The target was a TonB-dependent receptor from Cytophagales, possibly a single domain of it.

Target sequence: MKKQFLFTLFFAFFFAAMSQIQAQSRTVSGTVKDYEGKALQGITVQIKGTTMGAGTNANGGFKMKAGIGVLLVFSKKGFITEEVAIGNKTQIDVTMYPDTRKGKRKRKKAMKKKK

Starting antibody Fv, with each chain numbered sequentially: VH: QVQLQESGPGLVKPSETLSLTCTVSGGSVSDIFYGWGWIRQPPGKGLEWIGSIYKLGGIYYNPSLKSRVTISVDTSKNQFSLKMNSMTAADTAVYYCARQEVYIDDENPNFLHYYFDYWGQGTLVTVSS VL: QSALTQPPSVSGAPGQRVAISCTGSSANIGEGGVIHWYQQLPRTAPKLLIYGKDKRASGVPDRFSGSQSGTSASLVITGLQPEDEADYFCQSFDPSLSAFVFGTGTKVTVL

Modelled complex:
Amino acid sequence: MKKQFLFTLFFAFFFAAMSQIQAQSRTVSGTVKDYEGKALQGITVQIKGTTMGAGTNANGGFKMKAGIGVLLVFSKKGFITEEVAIGNKTQIDVTMYPDTRKGKRKRKKAMKKKK
Amino acid sequence: QVQLQESGPGLVKPSETLSLTCTVSGGSVSDIFYGWGWIRQPPGKGLEWIGSIYKLGGIYYNPSLKSRVTISVDTSKNQFSLKMNSMTAADTAVYYCARQEVYIDDENPNFLHYYFDYWGQGTLVTVSS
Amino acid sequence: QSALTQPPSVSGAPGQRVAISCTGSSANIGEGGVIHWYQQLPRTAPKLLIYGKDKRASGVPDRFSGSQSGTSASLVITGLQPEDEADYFCQSFDPSLSAFVFGTGTKVTVL
Repeated sequence: MKKQFLFTLFFAFFFAAMSQIQAQSRTVSGTVKDYEGKALQGITVQIKGTTMGAGTNANGGFKMKAGIGVLLVFSKKGFITEEVAIGNKTQIDVTMYPDTRKGKRKRKKAMKKKK
Repeated sequence: QVQLQESGPGLVKPSETLSLTCTVSGGSVSDIFYGWGWIRQPPGKGLEWIGSIYKLGGIYYNPSLKSRVTISVDTSKNQFSLKMNSMTAADTAVYYCARQEVYIDDENPNFLHYYFDYWGQGTLVTVSS
Repeated sequence: QSALTQPPSVSGAPGQRVAISCTGSSANIGEGGVIHWYQQLPRTAPKLLIYGKDKRASGVPDRFSGSQSGTSASLVITGLQPEDEADYFCQSFDPSLSAFVFGTGTKVTVL
């Protein structure tokens, strides 16, 4: 009984601490464009495992609080979902690809050219 | 067109557990673009959010009810469910399931704003001895 | 208590204009909050009416309009019709409560 109580209390404290770290994180921002360079409005940018996030405006820009080590999920109907791990950089620029045969092919080619 | 249908008992005794299921057709409970929520309405009164489940975001409960509520998903049946323990007469209400969609405010896109775009027809649950 | 306050009732004659207020605080409507509206006809489920402050859901007539400023939102019905007699609820997310909140509800009566 005491071991289960201590384990449960430690686990609850750990979750609360991690949630507060994410809530008090720095501001990240960036732009989302398609593979032709067109700004993408209405993209959902969400911290994975939470309901916290932001959308992209008419210029494809977004701004939100996120800490180092979280995954940002970029999604919109008709586009391939992109996940970006947050490191030290606070400016995050993302290219998204239509969820079509052509878009998938363009995305695969772009991933090979990275570097 | 997505459709939602609640099912479960209409009568529950005090202290018992309520179990309700929402069957979704015309869409998938696993779709990353939507949330799936439970809302209740005591007779002649307003609406109270109970909780919601999101594929990417997880499960969230109204803090006023959190200690008694569990929401789960059965992807094979395309259903999501509500379990509420320790029912009392104050829990007598019409229970609705609903889909949630996100609104993005282009001028101030700092938050995801969910709204309830499709509702089931509701099921009355009476708690009586 | 609900974090979003609405008048209990409003009334108007057919063809008139009625307005329903939804009053919150800086914590829910203030900086960045968004109000949605639902219509509940007698003995039916709520139905989405207005989302994202001012956008009509599919099939909603032009006589319904929404607006939001400061800590308040408003639903306006022009050209009031008998079928508009219903309960109306606003809704937002309240970060201080960590909950989706619905307004106290307004019964519209057509005279």

All structures and changes in binding described here were predicted by a computational model, not measured.

The first variant combined heavy-chain Phe33→Leu, Pro109→Val and Leu112→Phe. Phe33 had rested against target Ser75, Lys76 and Lys77, Pro109 had formed a backbone hydrogen bond with target Gly55, and Leu112 had covered target Thr44, Gln46, Gly53 and Ala54. The variant greatly underperformed the starting design in silico. No reliable bound structure emerged, and the loss could not be traced to one replacement.

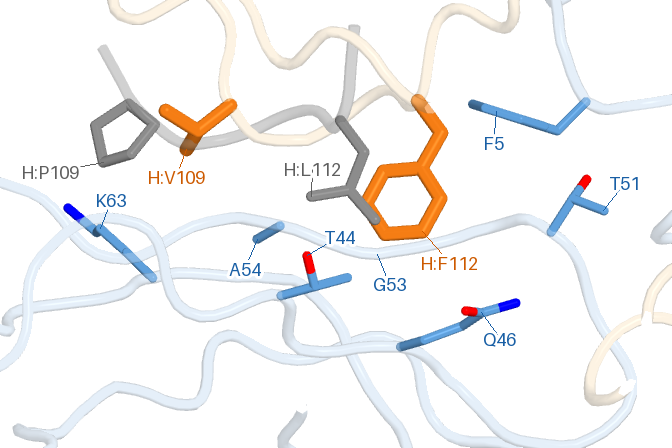
Heavy-chain Leu112→Phe and Pro109→Val near target Thr44, Gln46, Gly53 and Ala54, with old side chains gray, new ones orange and target residues blue. The close-ups each come from a single predicted structure, whose polar contacts are dashed; the text goes by what most predictions agree on, which may be fewer bonds.

Heavy-chain Leu56→Asn, Asp106→His and Leu112→His came next. Leu56, in CDR-H2, had touched target Val73 and hydrogen-bonded to Gly49 backbone to backbone, while Asp106, in CDR-H3, had hydrogen-bonded to target Gln41. Predicted binding was sharply reduced, and the model could not settle on a binding mode. Exchanging two leucines for polar residues may have cost hydrophobic contact.

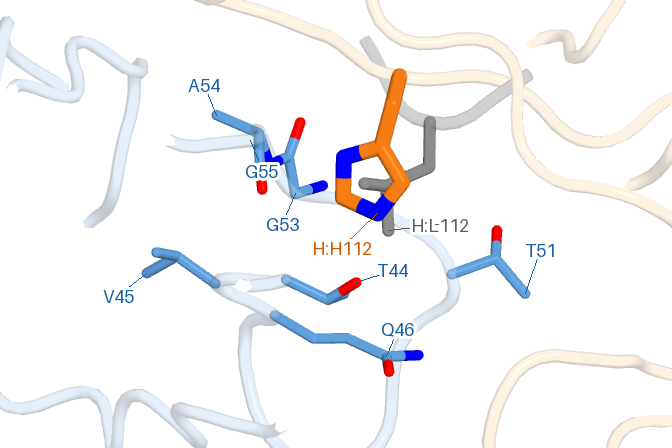
Heavy-chain Leu112→His beside target Thr44, Gln46, Gly53 and Ala54.

Heavy-chain Tyr60→His altered a CDR-H2 residue that lay against target Thr51. This variant ranked higher and became the working design. His60 only grazed the target's Gly49–Thr51 loop, but heavy-chain Gly57 gained a backbone hydrogen bond to target Thr50, and heavy-chain Tyr114 reached Thr51. Elsewhere, heavy-chain Ile104 shifted from target Gly42 to Thr44, and Tyr34 lost its packing against target Lys77. The smaller ring may have let neighboring residues approach the loop.

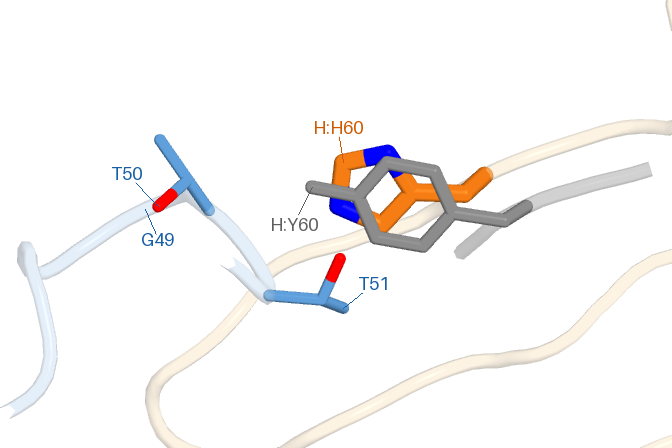
Heavy-chain Tyr60→His beside target Gly49, Thr50 and Thr51.

Heavy-chain Phe33→His changed the CDR-H1 ring lying along target Ser75, Lys76 and Lys77. Predicted binding was essentially unchanged, and the working design was kept. Histidine lost Ser75 but held both lysines, while heavy-chain Tyr34 regained its packing against Lys77. Either flat ring could apparently lie against the lysines' long carbon chains.

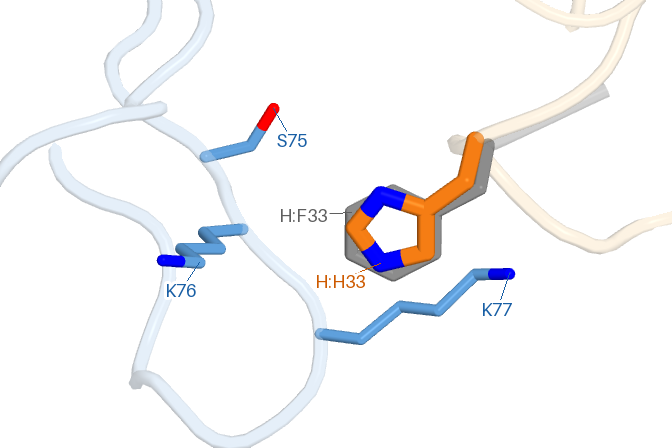
Heavy-chain Phe33→His beside target Ser75, Lys76 and Lys77.

Heavy-chain Phe33→His was then joined by heavy-chain His60→Tyr, at the edge of the target's Gly49–Thr51 loop, and light-chain Gly30→Glu, which had no stable target contact. The variant ranked level with the working design and was not adopted. His33 again met both lysines, Glu30 found no partner, and Tyr60 leaned on target Thr51. The contacts of heavy-chain Gly57 and Tyr114 disappeared, so their loss was tolerable in this combination.

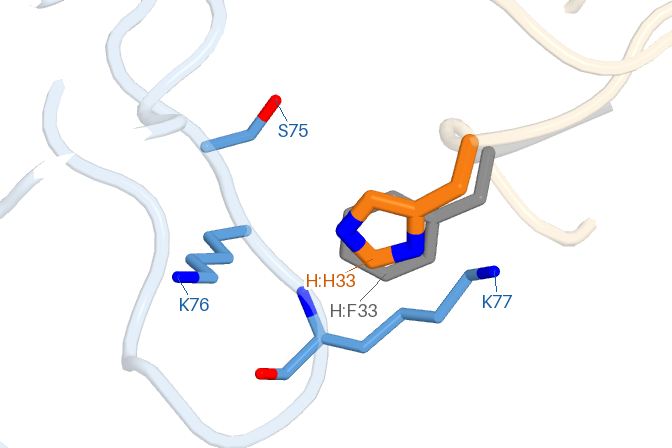
Heavy-chain Phe33→His with target Ser75, Lys76 and Lys77.

Another variant carried heavy-chain Pro109→Glu, Asn110→Tyr and Tyr114→Asn, all in CDR-H3. Pro109 had paired with target Gly55, Asn110 had brushed target Gly53, Ala54 and Lys63, and Tyr114 had met target Thr51. It was far inferior by the score and yielded no dependable complex. Removing the rigid proline may have loosened the loop, although the other replacements could equally have contributed.

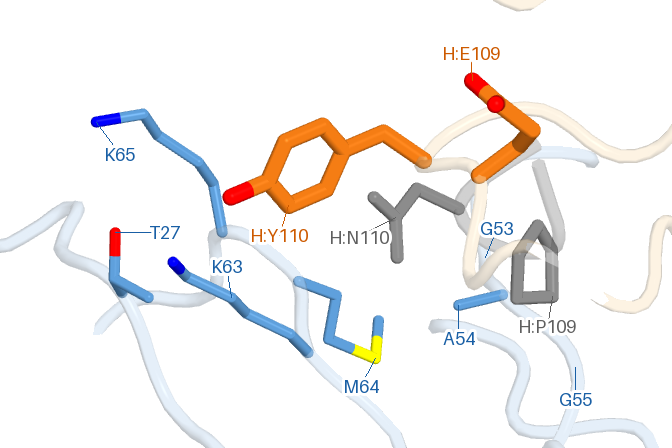
Heavy-chain Asn110→Tyr and Pro109→Glu near target Gly53, Ala54, Gly55 and Lys63.

Heavy-chain Gly57→Leu and Pro109→Ala changed two residues whose backbones hydrogen-bonded to the target, at Thr50 and Gly55 respectively. The pair ranked far lower, with no trustworthy placement of the antibody. Glycine permits unusual backbone angles and proline restricts them, so either replacement might have disturbed the geometry these bonds required.

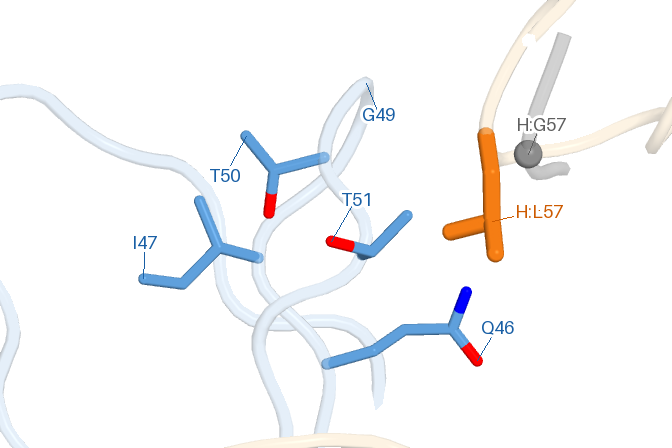
Heavy-chain Gly57→Leu near target Gly49, Thr50 and Thr51.

Heavy-chain Asn110→Trp was combined with light-chain Gly30→Glu and Gly33→Ser. Asn110 had only skimmed target Gly53, Ala54 and Lys63, and neither CDR-L1 glycine had engaged the target consistently. The variant outperformed the working design in silico, and all three replacements were carried forward. Trp110 spread across target Asn57, Gly61, Phe62 and Lys63, while the light-chain pair still made no lasting contact. The broad indole ring offered a plausible explanation, but its effect was not isolated.

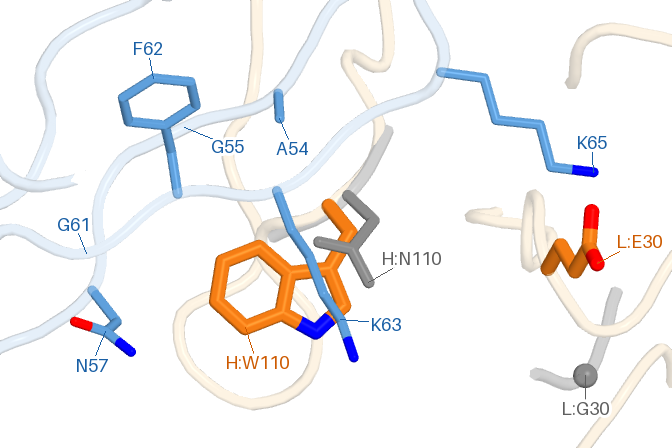
Heavy-chain Asn110→Trp and light-chain Gly30→Glu, with target Asn57, Gly61, Phe62 and Lys63.

Heavy-chain His60→Tyr was next made alone, replacing the histidine that lightly touched target Gly49, Thr50 and Thr51. Predicted binding was greatly reduced. Tyr60 contacted Thr51 and hydrogen-bonded to the Gly49 backbone, but heavy-chain Tyr114 lost Thr51 and Trp110 lost target Asn57. The larger ring may have displaced other contacts. Its cost seemed to depend on context, since an earlier combination had tolerated it.

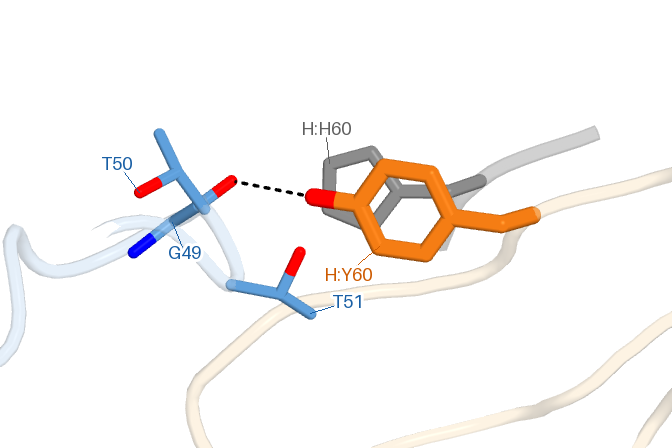
Heavy-chain His60→Tyr beside target Gly49, Thr50 and Thr51.

Heavy-chain Phe33→His, facing target Ser75, Lys76 and Lys77, was paired with light-chain Glu31→Asp, at a position without a regular target partner. The variant was equivalent by the score and was set aside. His33 kept all three contacts and Asp31 added none, consistent with two conservative changes.

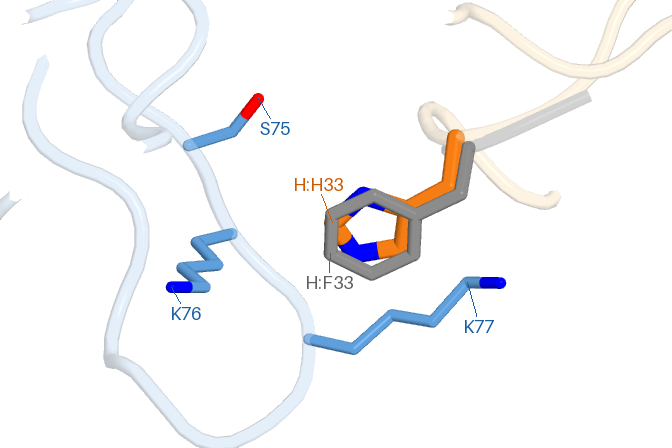
Heavy-chain Phe33→His against target Ser75, Lys76 and Lys77.

Heavy-chain Phe33→His, at the same lysine-rich site, was also combined with heavy-chain Gln100→Ile, a CDR-H3 position that had no persistent target contact. Predicted binding was improved, and this became the working design. His33 preserved the phenylalanine's contacts, Ile100 made none, and heavy-chain Trp110 lost target Asn57. Target Thr51, however, gained a backbone hydrogen bond with heavy-chain Tyr114, a hydrogen bond with light-chain Ser98 and contact with light-chain Phe93. Because Phe33→His had been neutral alone, Ile100 may have helped indirectly by repositioning the loops, though it was never tested separately.

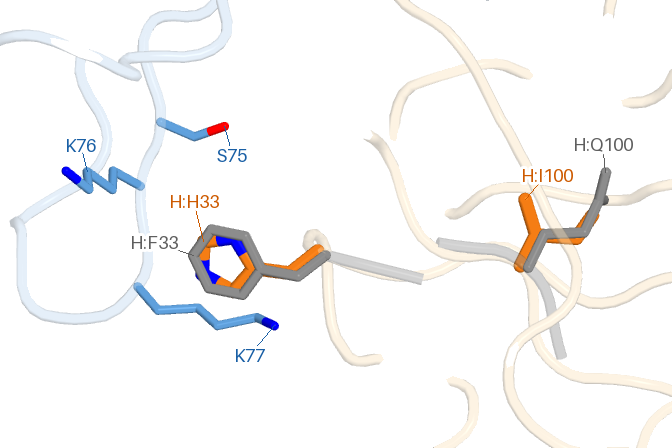
Heavy-chain Phe33→His and Gln100→Ile, with target Ser75, Lys76 and Lys77.

Heavy-chain Leu56→Ile and Asp106→Phe followed. Leu56 had engaged target Gly49 and Val73, and Asp106 had hydrogen-bonded to target Gln41. The variant ranked about the same, so neither replacement was retained. Ile56 kept both contacts and added target Gln46 and Lys48, while Phe106 lay against target Gln41 and Gly42. Added packing may have offset the lost hydrogen bond.

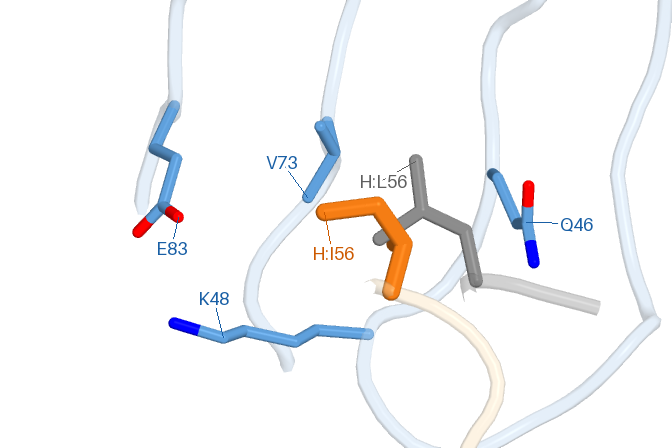
Heavy-chain Leu56→Ile among target Gln46, Lys48 and Val73.

Heavy-chain Leu112→Pro replaced the side chain that covered target Thr44, Gly53 and Ala54. This variant underperformed in silico by a wide margin. Pro112 reached only target Met52 and Gly53, and heavy-chain Ile104 lost target Gly42, although Trp110 picked up target Met64. Leucine probably fitted the shallow surface formed by these small strand residues, whereas proline lacked its reach and constrained the backbone.

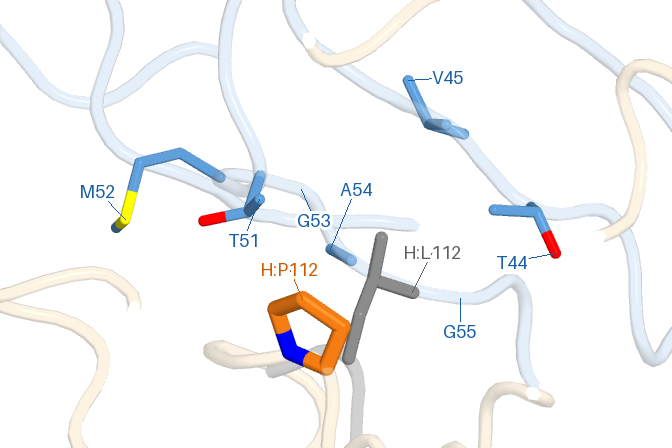
Heavy-chain Leu112→Pro near target Thr44, Met52, Gly53 and Ala54.

Heavy-chain Ile104→Asn and Tyr114→Gln were made with light-chain Pro95→Trp. Ile104 had covered target Gly42 and Gly55, Tyr114 had both touched and hydrogen-bonded to target Thr51, and Pro95 had grazed target Met52. The variant was far inferior by the score. Asn104 retained only Gly55, Gln114 scarcely reached Thr51, and Trp95 remained marginal at Met52. Losing nonpolar surface at two sites was a likely cause, though the individual effects were unresolved.

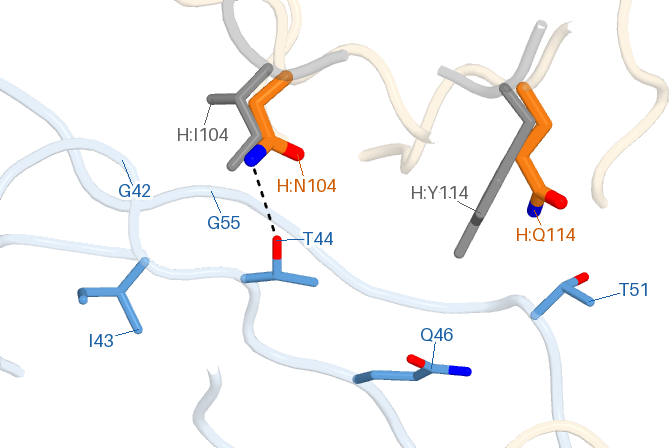
Heavy-chain Ile104→Asn and Tyr114→Gln near target Gly42, Thr51 and Gly55.

A further variant combined heavy-chain Glu107→Asp and Trp110→Asn with light-chain Ser98→Ala. Glu107 had lacked a stable partner, Trp110 had rested on target Lys63, and Ser98 had hydrogen-bonded to target Thr51. Predicted binding was effectively unchanged, and the working design stood. Asp107 remained free, Asn110 still met Lys63, Ala98 touched Thr51 without the hydrogen bond, and heavy-chain Phe111 gained target Met52. Neither the tryptophan nor the serine hydroxyl appeared essential in this setting.

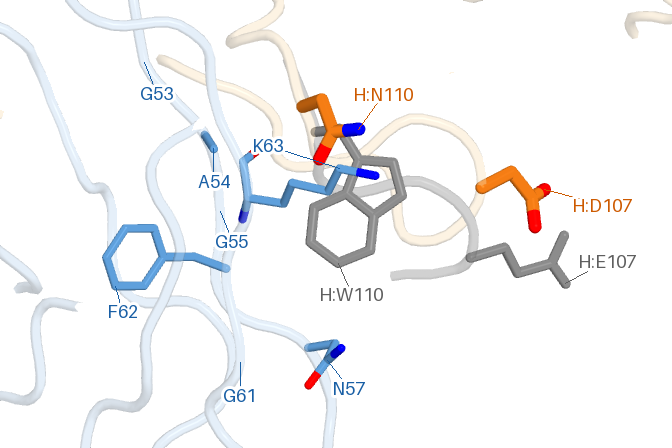
Heavy-chain Trp110→Asn and Glu107→Asp, with target Asn57, Gly61, Phe62 and Lys63.

The best design overall carried heavy-chain Phe33→His, Tyr60→His, Gln100→Ile and Asn110→Trp, together with light-chain Gly30→Glu and Gly33→Ser. It ranked far higher than the starting design, and its interface was predicted with confidence.

Final sequence: VH: QVQLQESGPGLVKPSETLSLTCTVSGGSVSDIHYGWGWIRQPPGKGLEWIGSIYKLGGIHYNPSLKSRVTISVDTSKNQFSLKMNSMTAADTAVYYCARIEVYIDDENPWFLHYYFDYWGQGTLVTVSS VL: QSALTQPPSVSGAPGQRVAISCTGSSANIEEGSVIHWYQQLPRTAPKLLIYGKDKRASGVPDRFSGSQSGTSASLVITGLQPEDEADYFCQSFDPSLSAFVFGTGTKVTVL

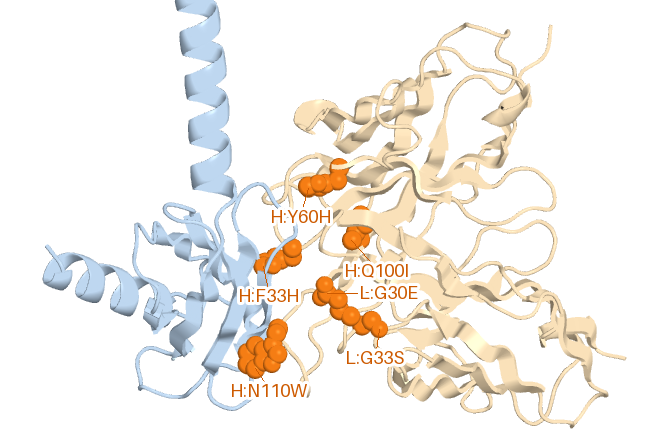
The final complex, with the target pale blue, the antibody pale orange and side chains that differ from the start shown as orange spheres.

The predictions favored a binder that surrounded the target's Gly49–Thr51 loop. Heavy-chain Leu56 and Gly57 supplied backbone hydrogen bonds, while heavy-chain Tyr54, His60 and Tyr114 and light-chain Phe93 and Ser98 enclosed Thr51. Histidine was generally preferred to tyrosine at heavy-chain position 60, and isoleucine at position 100 accompanied the fuller enclosure.

On the target's strands, the model favored aliphatic side chains over small residues, most clearly heavy-chain Leu112 across Thr44, Gly53 and Ala54, with Ile104 and Pro109 nearby. At target Lys76 and Lys77, heavy-chain position 33 accepted phenylalanine or histidine, while heavy-chain Tyr34 and Glu101 gave Lys77 a hydrogen bond and a salt bridge, neither tested by replacement. Heavy-chain positions 106 and 110 appeared more permissive.

The clearest change to avoid was proline at heavy-chain position 112. On the weaker evidence of combined replacements, the predictions also disfavored removing heavy-chain Gly57 or Pro109, placing other rings at 112, or introducing small polar side chains at 56, 104 and 114.